Nanobody designs against mouse Wdr54

The target is mouse WD repeat-containing protein 54 (Wdr54): MFRRERSIPLRSSAAALSNNLSVLQLPARDLTHFGVVHGPSAQLLSAAPEGVPLAQRQLHVKEGAGVSPPLITQVHWCVLPFRVLLVLTSHRGIQMYESDGSVMVYWHALDSGDASSVQAMFARGIAASVHFICVGTCSGRVLVFDIPAKGPNIVLSEELAGHQTPITDIATERAQGQDGVADMVTADDSGVLCVWRSGPEFTLLTRIPGFGVPCPSVQLWQGIVAAGYGNGQVRLYDASTGALHVQISAHARTISALDLAPEVGKLLSAAEDTFVHIWKLNRNPESGSIEVEHCHGECISDTQVCGARFCDPLGSSFAVTGYDLAEILRFGTV

The starting nanobody, numbered sequentially along its chain: EVQLLESGGGEVQPGGSLRLSCAASGFTFSSNDISWYRQAPGKQREWVSTIRSGGYTNYAESVKGRFTISRDNAKNTLYLQMSSLRAEDTAVYYCAKYPDYWSLSYDHWGQGTLVTVKP

Predicted starting complex, target first:
């Protein structure tokens, strides 16, 4: 059973963006880092488990970079085997920082500088896959960056073609058991999903067709693709076959966030309908069927949810950001 | 120079108790968060407990209810009271100080003190 806990104040309210809460869980330090976007800035916070803010920092879109508006779409900590980078995507491009946000180590421009022509270019969707960072774009291309163990020698090594509408989200396999290979799911504004396997070149394993509804948020865990859609559905697919196993009318409006607590197989869904739901995912060991159980529902009565994330690996706490809400709401079990 | 010196380890029977100490010098102890960690043979170092400068305490699930962290700011000393000890608590115990809230690596560690829970 979850209870409302002390909120963490924000300097500026959260923007109305899907996936507008990023978390870096640091249980070995008894800390959690949060990232929240407000227009041209992202606020980073470090907080104790009781919700006391300990430190804060702000990031901004790179100055003088092209002609597009300086609007951030997402901020995310990419955890790699030897390195953690903080990645910021915007209408101007991709900024990569050391994990504390203090030093920009890489910049990739998307804005061509042609003021006369273009609908806003943007990057959106960020995930780490082994030693790669993958970032979606508005064209449906996914940019793959090869990340060295140290230093700024980051290179764009590949572009993935599998989508024809803007990328909404990217997620990497959350289950333990790596041998230098990781699966990754990408989603777009038409609801198309692609499952990829990392390697010297990324390989498309599965393409799941859309049905005319955007898919703002995805997760991948133990070969299960969890997808949250603009019509409020949560769908669970087998990643290897693309077969739909479960379809849940989970929310009345657009799902704006999914998160997963991988040690316990709990899925969190949050939506513009002001609800957060927690689900327990299982795979029947005999049949291979994906099964789901509803665990908790929470109404966030004052705001449409923009972001929601678990704050610990066991799924005992989660945090929520809402449109035009100047605080991070926190919930924990007794 | 920052120094952290653990003591109080030894052999104990299952169900027994021990009190570990960590003597600190070279920094303003009362304004710093301090933690206990442990490392069993052949395993990764794991977090045990933290006490913050304001007195807030937290514990790993494996030790919650059995261990109590405390500090004496007048003596610049961190303590870990361990009770109901089990074989899986056998490890070298370290105290550690954080450099800041953003860093992913520790600044300073003690030498460690060995705790052995005999079968």
């Amino acid at each position: 059973m979850f209870r409302r806990e002390r909120s963490i104040p924000l300097r500026s309210s959260a923007a109305a963006l899907s996936n507008n809460l990023s978390v870096l869980q640091l249980p070995a330090r008894d800390l959690t880092h949060f990232g929240v976007v407000h227009g041209p800035s992202a606020q980073l916070l470090s907080a104790a488990p009781e919700g006391v803010p300990l430190a804060q920092r702000q990031l901004h879109v790179k100055e003088g970079a092209g002609v597009s508006p300086p609007l951030i779409t997402q901020v995310h900590w990419c955890v790699l085997p030897f390195r953690v980078l903080l990645v910021l995507t915007s209408h101007r491009g991709i900024q990569m920082y050391e994990s504390d946000g203090s030093v920009m180590v890489y910049w990739h421009a998307l804005d061509s500088g042609d003021a006369s022509s273009v609908q806003a270019m943007f990057a959106r969707g960020i995930a780490a896959s082994v030693h790669f960072i993958c970032v979606g774009t508005c064209s449906g291309r996914v940019l793959v960056f090869d990340i060295p163990a140290k230093g700024p020698n980051i290179v764009l090594s590949e572009e993935l073609a599998g989508h024809q509408t803007p990328i909404t989200d990217i997620a990497t396999e959350r289950a333990q058991g790596q041998d230098g290979v990781a699966d990754m799911v990408t989603a777009d504004d038409s609801g198309v999903l692609c499952v990829w396997r990392s390697g010297p070149e990324f390989t498309l394993l599965t393409r799941i067709p859309g049905f005319g509804v955007p898919c703002p948020s995805v997760q991948l865990w133990q070969g299960i693709v969890a997808a949250g859609y603009g019509n409020g559905q949560v769908r669970l697919y087998d990643a290897s076959t693309g077969a739909l196993h479960v379809q849940i009318s989970a929310h009345a409006r657009t799902i704006s966030a999914l998160d997963l607590a991988p040690e316990v197989g709990k899925l969190l869904s949050a939506a513009e309908d002001t609800f957060v739901h927690i689900w327990k995912l299982n795979r029947n060991p005999e049949s291979g069927s994906i099964e789901v159980e509803h665990c908790h529902g929470e109404c966030i009565s004052d705001t449409q949810v923009c972001g929601a994330r678990f704050c610990d690996p066991l799924g005992s706490s989660f945090a929520v950001t809402g449109y035009d809400l100047a605080e991070i709401l926190r919930f924990g079990t007794v | 120079e920052v120094q952290l010196l653990e003591s109080g380890g030894g052999e104990v029977q299952p169900g027994g108790s021990l009190r570990l100490s960590c003597a600190a010098s070279g920094f303003t102890f009362s304004s710093n968060d301090i933690s206990w960690y442990r490392q069993a043979p052949g395993k990764q170092r794991e977090w045990v407990s933290t006490i913050r400068s304001g007195g807030y305490t937290n514990y790993a699930e494996s030790v919650k209810g059995r261990f109590t962290i405390s500090r004496d700011n007048a003596k610049n000393t961190l303590y870990l009271q361990m009770s109901s000890l089990r074989a899986e608590d056998t490890a070298v115990y370290y105290c550690a100080k954080y450099p800041d809230y953003w860093s992913l690596s520790y600044d300073h560690w003690g030498q460690g003190t060995l705790v052995t829970v005999k079968p």

All structures and binding outcomes here are a model's predictions, not measurements.

Design 1 makes the CDR3 substitution S103Q and scores below the starting nanobody, which remains the template. S103 hydrogen bonds through its backbone to target R29. With glutamine the binder cannot be placed reliably, so there are no new contacts to compare; the longer side chain may not fit.

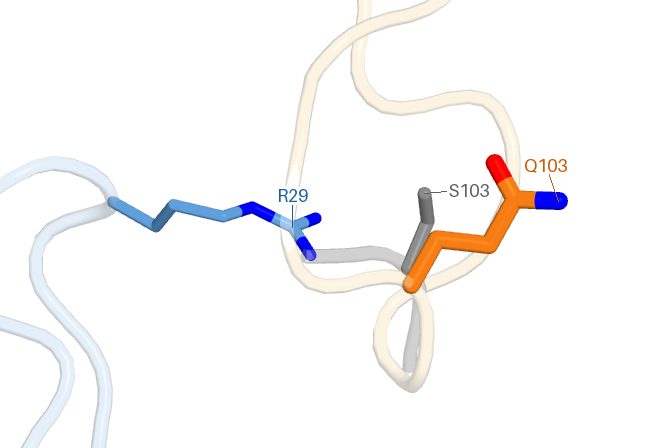
S103Q beside target R29, with the old side chain in gray, the new one in orange and the target in blue. The close-ups each come from a single predicted structure, whose polar contacts are dashed; the description keeps to bonds found in a majority of the models.

Design 2 pairs T50H and Y56H in CDR2, and computed binding is about unchanged. H50 rests against target D30, which threonine only grazed, and H56 adds a hydrogen bond to the existing packing against target E50. Losses in the framework may offset these gains: Y37 no longer bonds to the backbone of target A28, and W47 leaves target A28 and D30. Neither substitution is kept.

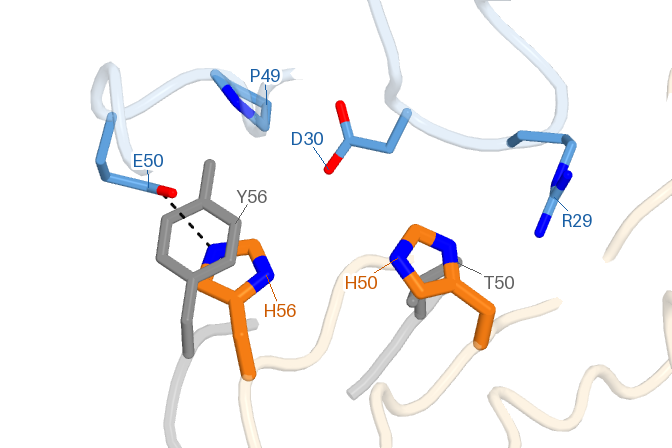
T50H and Y56H with target R29, D30, P49 and E50.

Design 3 combines D33E in CDR1 with T50H, and the modelled interface improves. D33 had no stable partner, whereas glutamate, one methylene longer, forms a salt bridge with target R29. H50 lies against the same arginine. The framework contacts lost in design 2 go here too, so the salt bridge is a plausible difference, though D33E is not tested alone. This becomes the template.

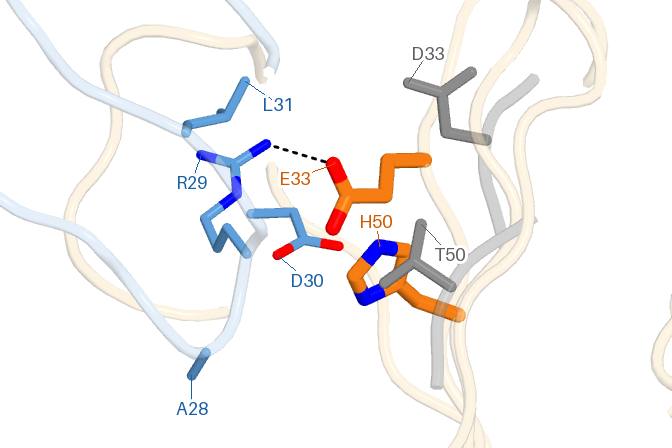
D33E and T50H with target A28, R29, D30 and L31.

Design 4 makes the reversion H50T along with K97R, P99S, S105E and Y106M in CDR3. Predicted binding is stronger. None of the five new residues touches the target consistently, and position 50 gives up its packing against target R29. Binder R52 gains a salt bridge to target E50, while hydrogen bonds to target D30 and H33 disappear. The contacts do not clearly explain the gain. All five substitutions carry forward.

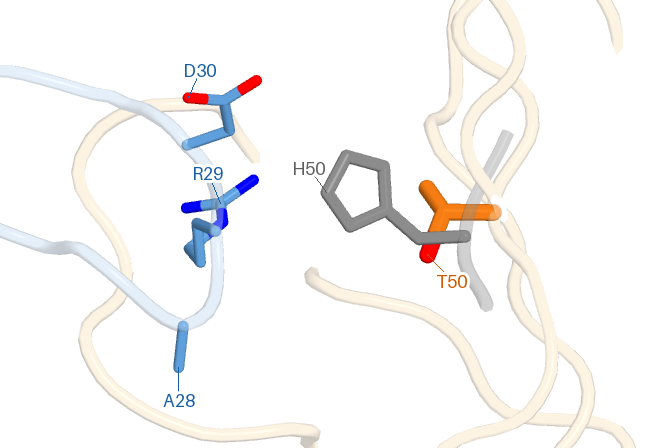
H50T with target A28, R29 and D30.

Design 5 introduces N32Y in CDR1, Y56H in CDR2 and L104M in CDR3, and computed binding goes down. Position 32 has no lasting contact before or after. M104 keeps leucine's contacts with target L26, V84 and S99 and adds target L24. H56 retains the hydrogen bond to target D30 but not tyrosine's packing against target E50, which also loses its salt bridge with binder R52. That looser hold on the glutamate may be the cost. The template stands.

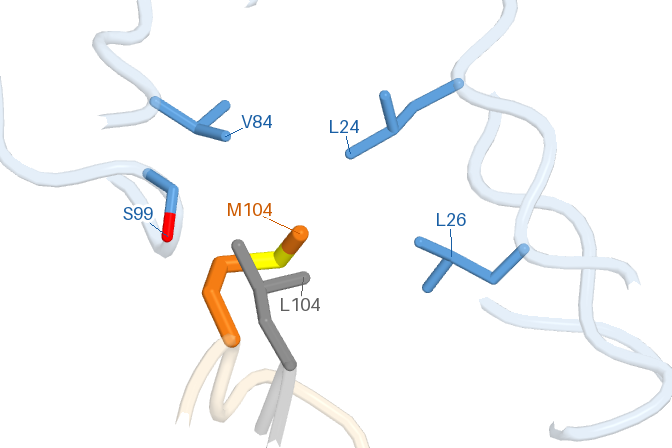
L104M among target L24, L26, V84 and S99.

Design 6 tries N32Y with Y56R, and the predicted effect is negative. Y32 again finds no partner. Where Y56 offered a hydrogen bond and packing, R56 forms salt bridges with target D30 and E50, but binder R52 loses its own bridge to that glutamate. Arginine looks well suited to this acidic patch, yet it may merely compete with the arginine already there. Both substitutions are dropped.

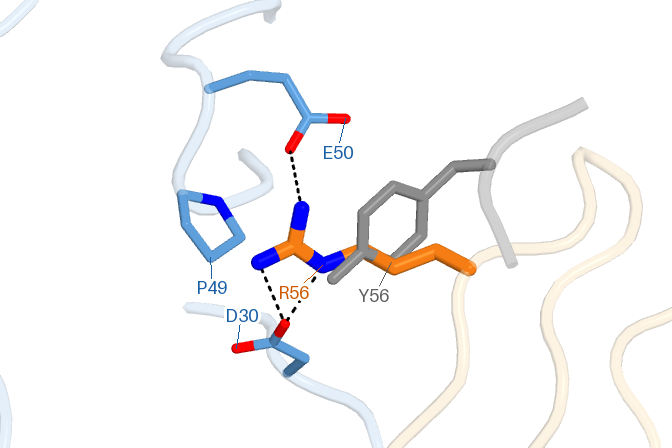
Y56R with target D30, P49 and E50.

Design 7, carrying Y56H and the framework substitution A60L, scores about level with the template. H56 stays against target E50 but lacks tyrosine's hydrogen bond to target D30. Neither residue at position 60 engages the target, and binder L104 picks up target L24. These small shifts may cancel, and the template is retained.

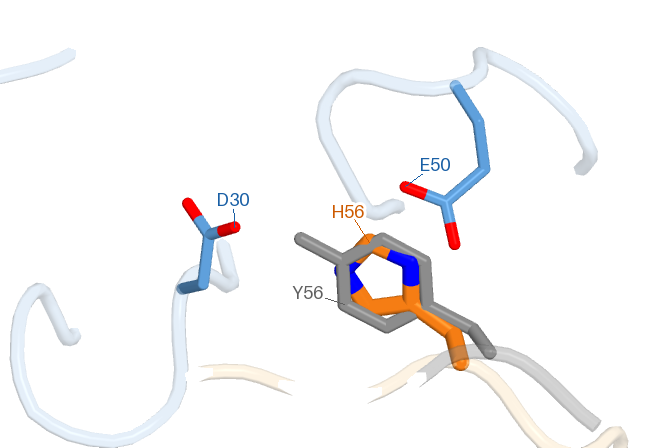
Y56H with target D30 and E50.

Design 8 brings together T50H, S103A and L104I, and computed binding goes up. Unlike the threonine it replaces, H50 lies against target R29 and hydrogen bonds to the backbone of target A28. Binder N58 also regains its bond to target D30. A103 preserves the backbone bond to target R29, which needs no serine hydroxyl, and I104 covers target L26, V84 and S99 as leucine did. The new contacts arise in CDR2, but no single substitution can be credited. All three enter the template.

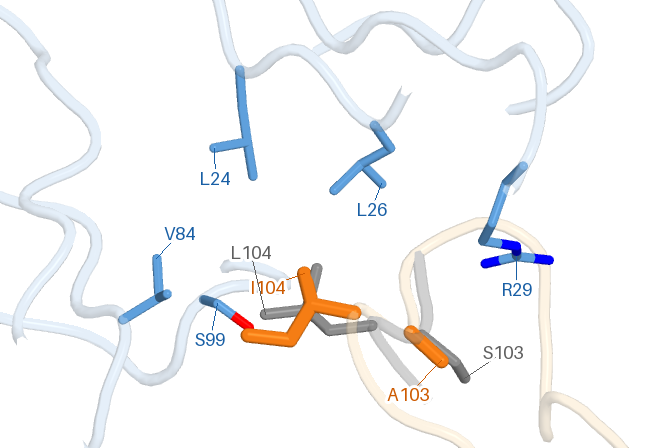
S103A and L104I with target L24, L26, R29, V84 and S99.

Design 9 makes D100W in CDR3, and the modelled interface deteriorates sharply. Binder D100 sits near target D100, so removing one of two like charges might seem helpful. However, its backbone also bonds to target R29, and tryptophan leaves the model without a dependable binding arrangement. The bulky ring may disrupt the loop shape that supports this bond. Aspartate stays.

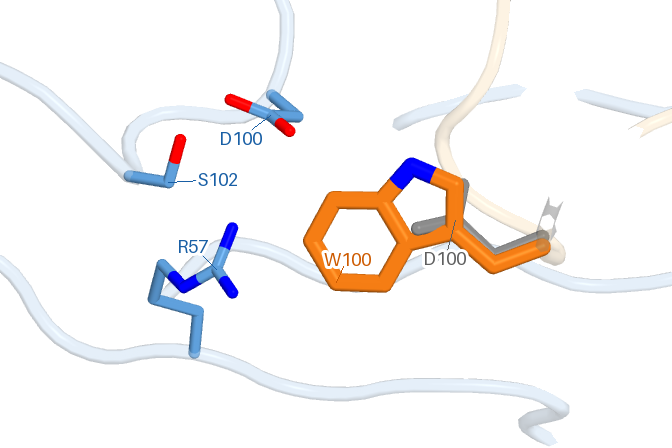
Binder D100W with target R57, D100 and S102.

Design 10 combines N32Y with I104L and H108V in CDR3, and predicted binding is probably weaker. L104 adds target L24 to isoleucine's contacts, while positions 32 and 108 remain without stable partners. Binder W47 and Y101 gain contacts, but Y56 loses its hold on target D30 and P49, which may outweigh them. The template does not change.

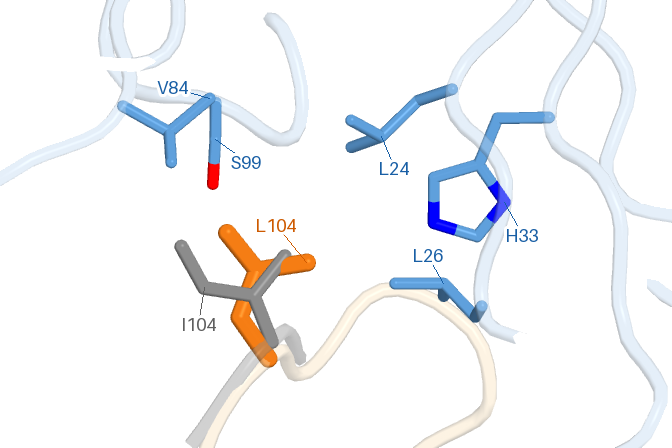
I104L with target L24, L26, H33, V84 and S99.

Design 11 makes G54S and Y56H in CDR2 and Y98W in CDR3, and the predicted effect is positive. S54 just brushes target E50. H56 keeps the bond and packing with target D30 while releasing target P49 and E50. W98 follows tyrosine in lying against target R29, offering the cation a broader aromatic face. Nearby, binder N58 trades its bond to target D30 for bonds to the backbone of target P27 and A28, and that alanine gains packing from binder W47 but loses its bond to H50. The benefit may come from this rearrangement as a whole. The design becomes the template.

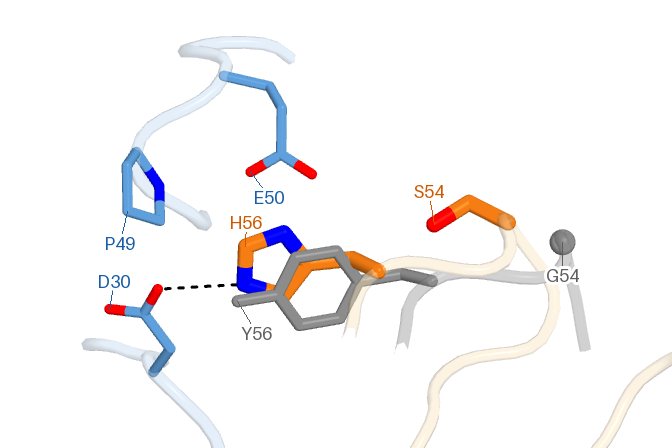
G54S and Y56H with target D30, P49 and E50.

Design 12 tests I104L alone, and computed binding holds steady. Isoleucine in this template touches target V84 and S99, and leucine also reaches target L24 and L26. This largely hydrophobic patch seems to accept either isomer, with no clear reward for the wider contact. I104 remains.

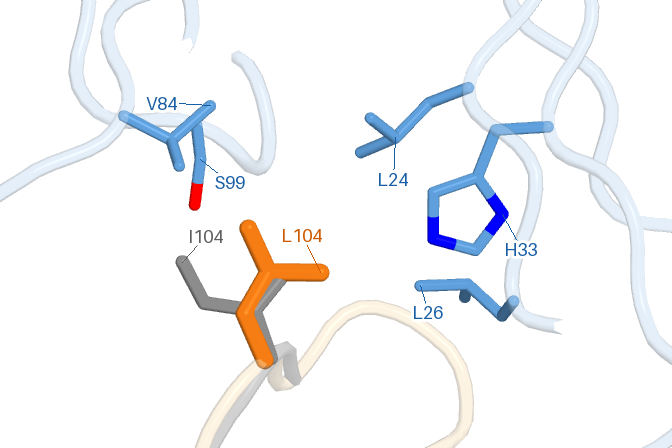
I104L beside target L24, L26, H33, V84 and S99.

Design 13, with Y101Q in CDR3, scores below the template. Glutamine keeps the backbone bond to target R29 and the packing against target L54, and adds a backbone bond to target S46. Elsewhere, binder R52 comes near the like charge of target R29, and binder W47, H56 and N58 lose contacts, although other hydrogen bonds form. The aromatic ring may help seat the binder in a way that a flexible amide cannot. Tyrosine is kept.

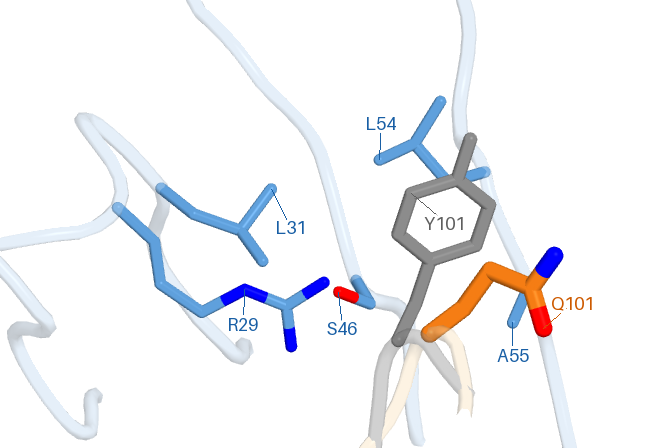
Y101Q with target R29, L31, S46, L54 and A55.

Design 14 makes the reversion W98Y, and the predicted effect is neutral. Either ring rests against target R29, and binder S54 gains a hydrogen bond to target E50. This suggests that the larger ring alone does not account for design 11. The template keeps W98.

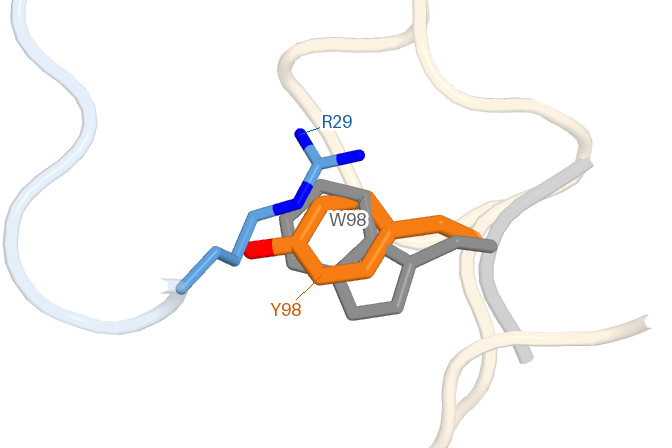
W98Y beside target R29.

Design 15 combines N32Y and I34M in CDR1 with I104L, and the modelled interface improves. Neither CDR1 position holds a target contact before or after, and L104 again extends the packing to target L24 and L26. Since I104L alone was neutral and N32Y appeared in designs that fared poorly, an indirect effect of M34 or of the combination is possible, but the contacts do not settle it. All three are kept.

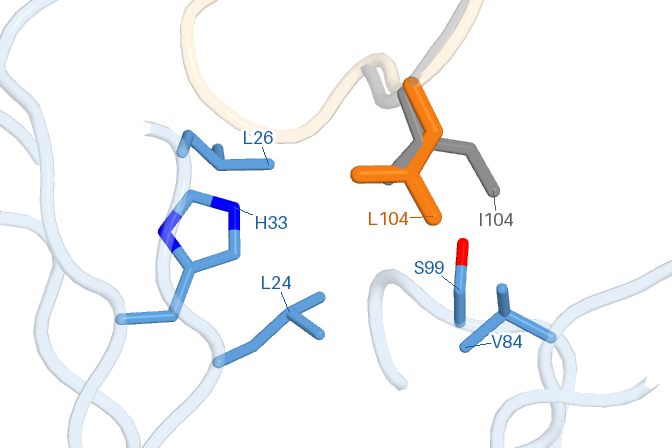
I104L among target L24, L26, H33, V84 and S99.

Design 15 is the best overall, scoring far above the starting nanobody with a confidently modelled interface: EVQLLESGGGEVQPGGSLRLSCAASGFTFSSYEMSWYRQAPGKQREWVSHIRSSGHTNYAESVKGRFTISRDNAKNTLYLQMSSLRAEDTAVYYCARWSDYWALEMDHWGQGTLVTVKP

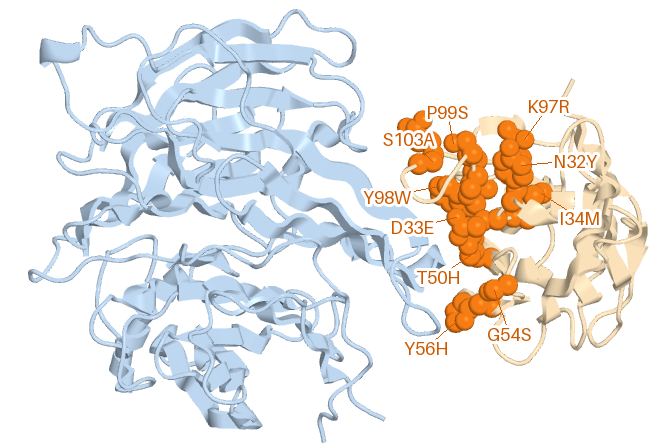
The whole final complex, with the target in pale blue, the binder in pale orange and side chains that differ from the start as orange spheres.

The predictions favor a binder that surrounds target R29. In the final design, glutamate at 33 pairs with its charge, histidine at 50 and an aromatic ring at 98 (tyrosine serves about as well as tryptophan) lie against it, and the backbone at 100, 101 and 103 hydrogen bonds to it. The acidic target residues D30 and E50 are served by arginine at binder position 52 and a hydrogen-bonding ring, histidine or tyrosine, at 56. Binder N58 and W47 hold the target helix around P27 and A28.

Against the target's strands, the predictions favor aromatic and aliphatic packing from CDR3. Y101 covers target L31, L54 and A55, and leucine or isoleucine at 104 suits the patch around target V84. Binder W102 lies across target H33, L44 to S46 and A55 to R57 in both the starting and final designs, although no substitution tests its importance.

The predictions argue against glutamine at 103, where small serine or alanine fits, against glutamine at 101, and most strongly against tryptophan at 100. A second arginine at 56 also looks unhelpful, though it is tried only alongside N32Y. Extra contacts at one position do not ensure stronger predicted binding, so each substitution is best judged together with what its neighbors gain or lose.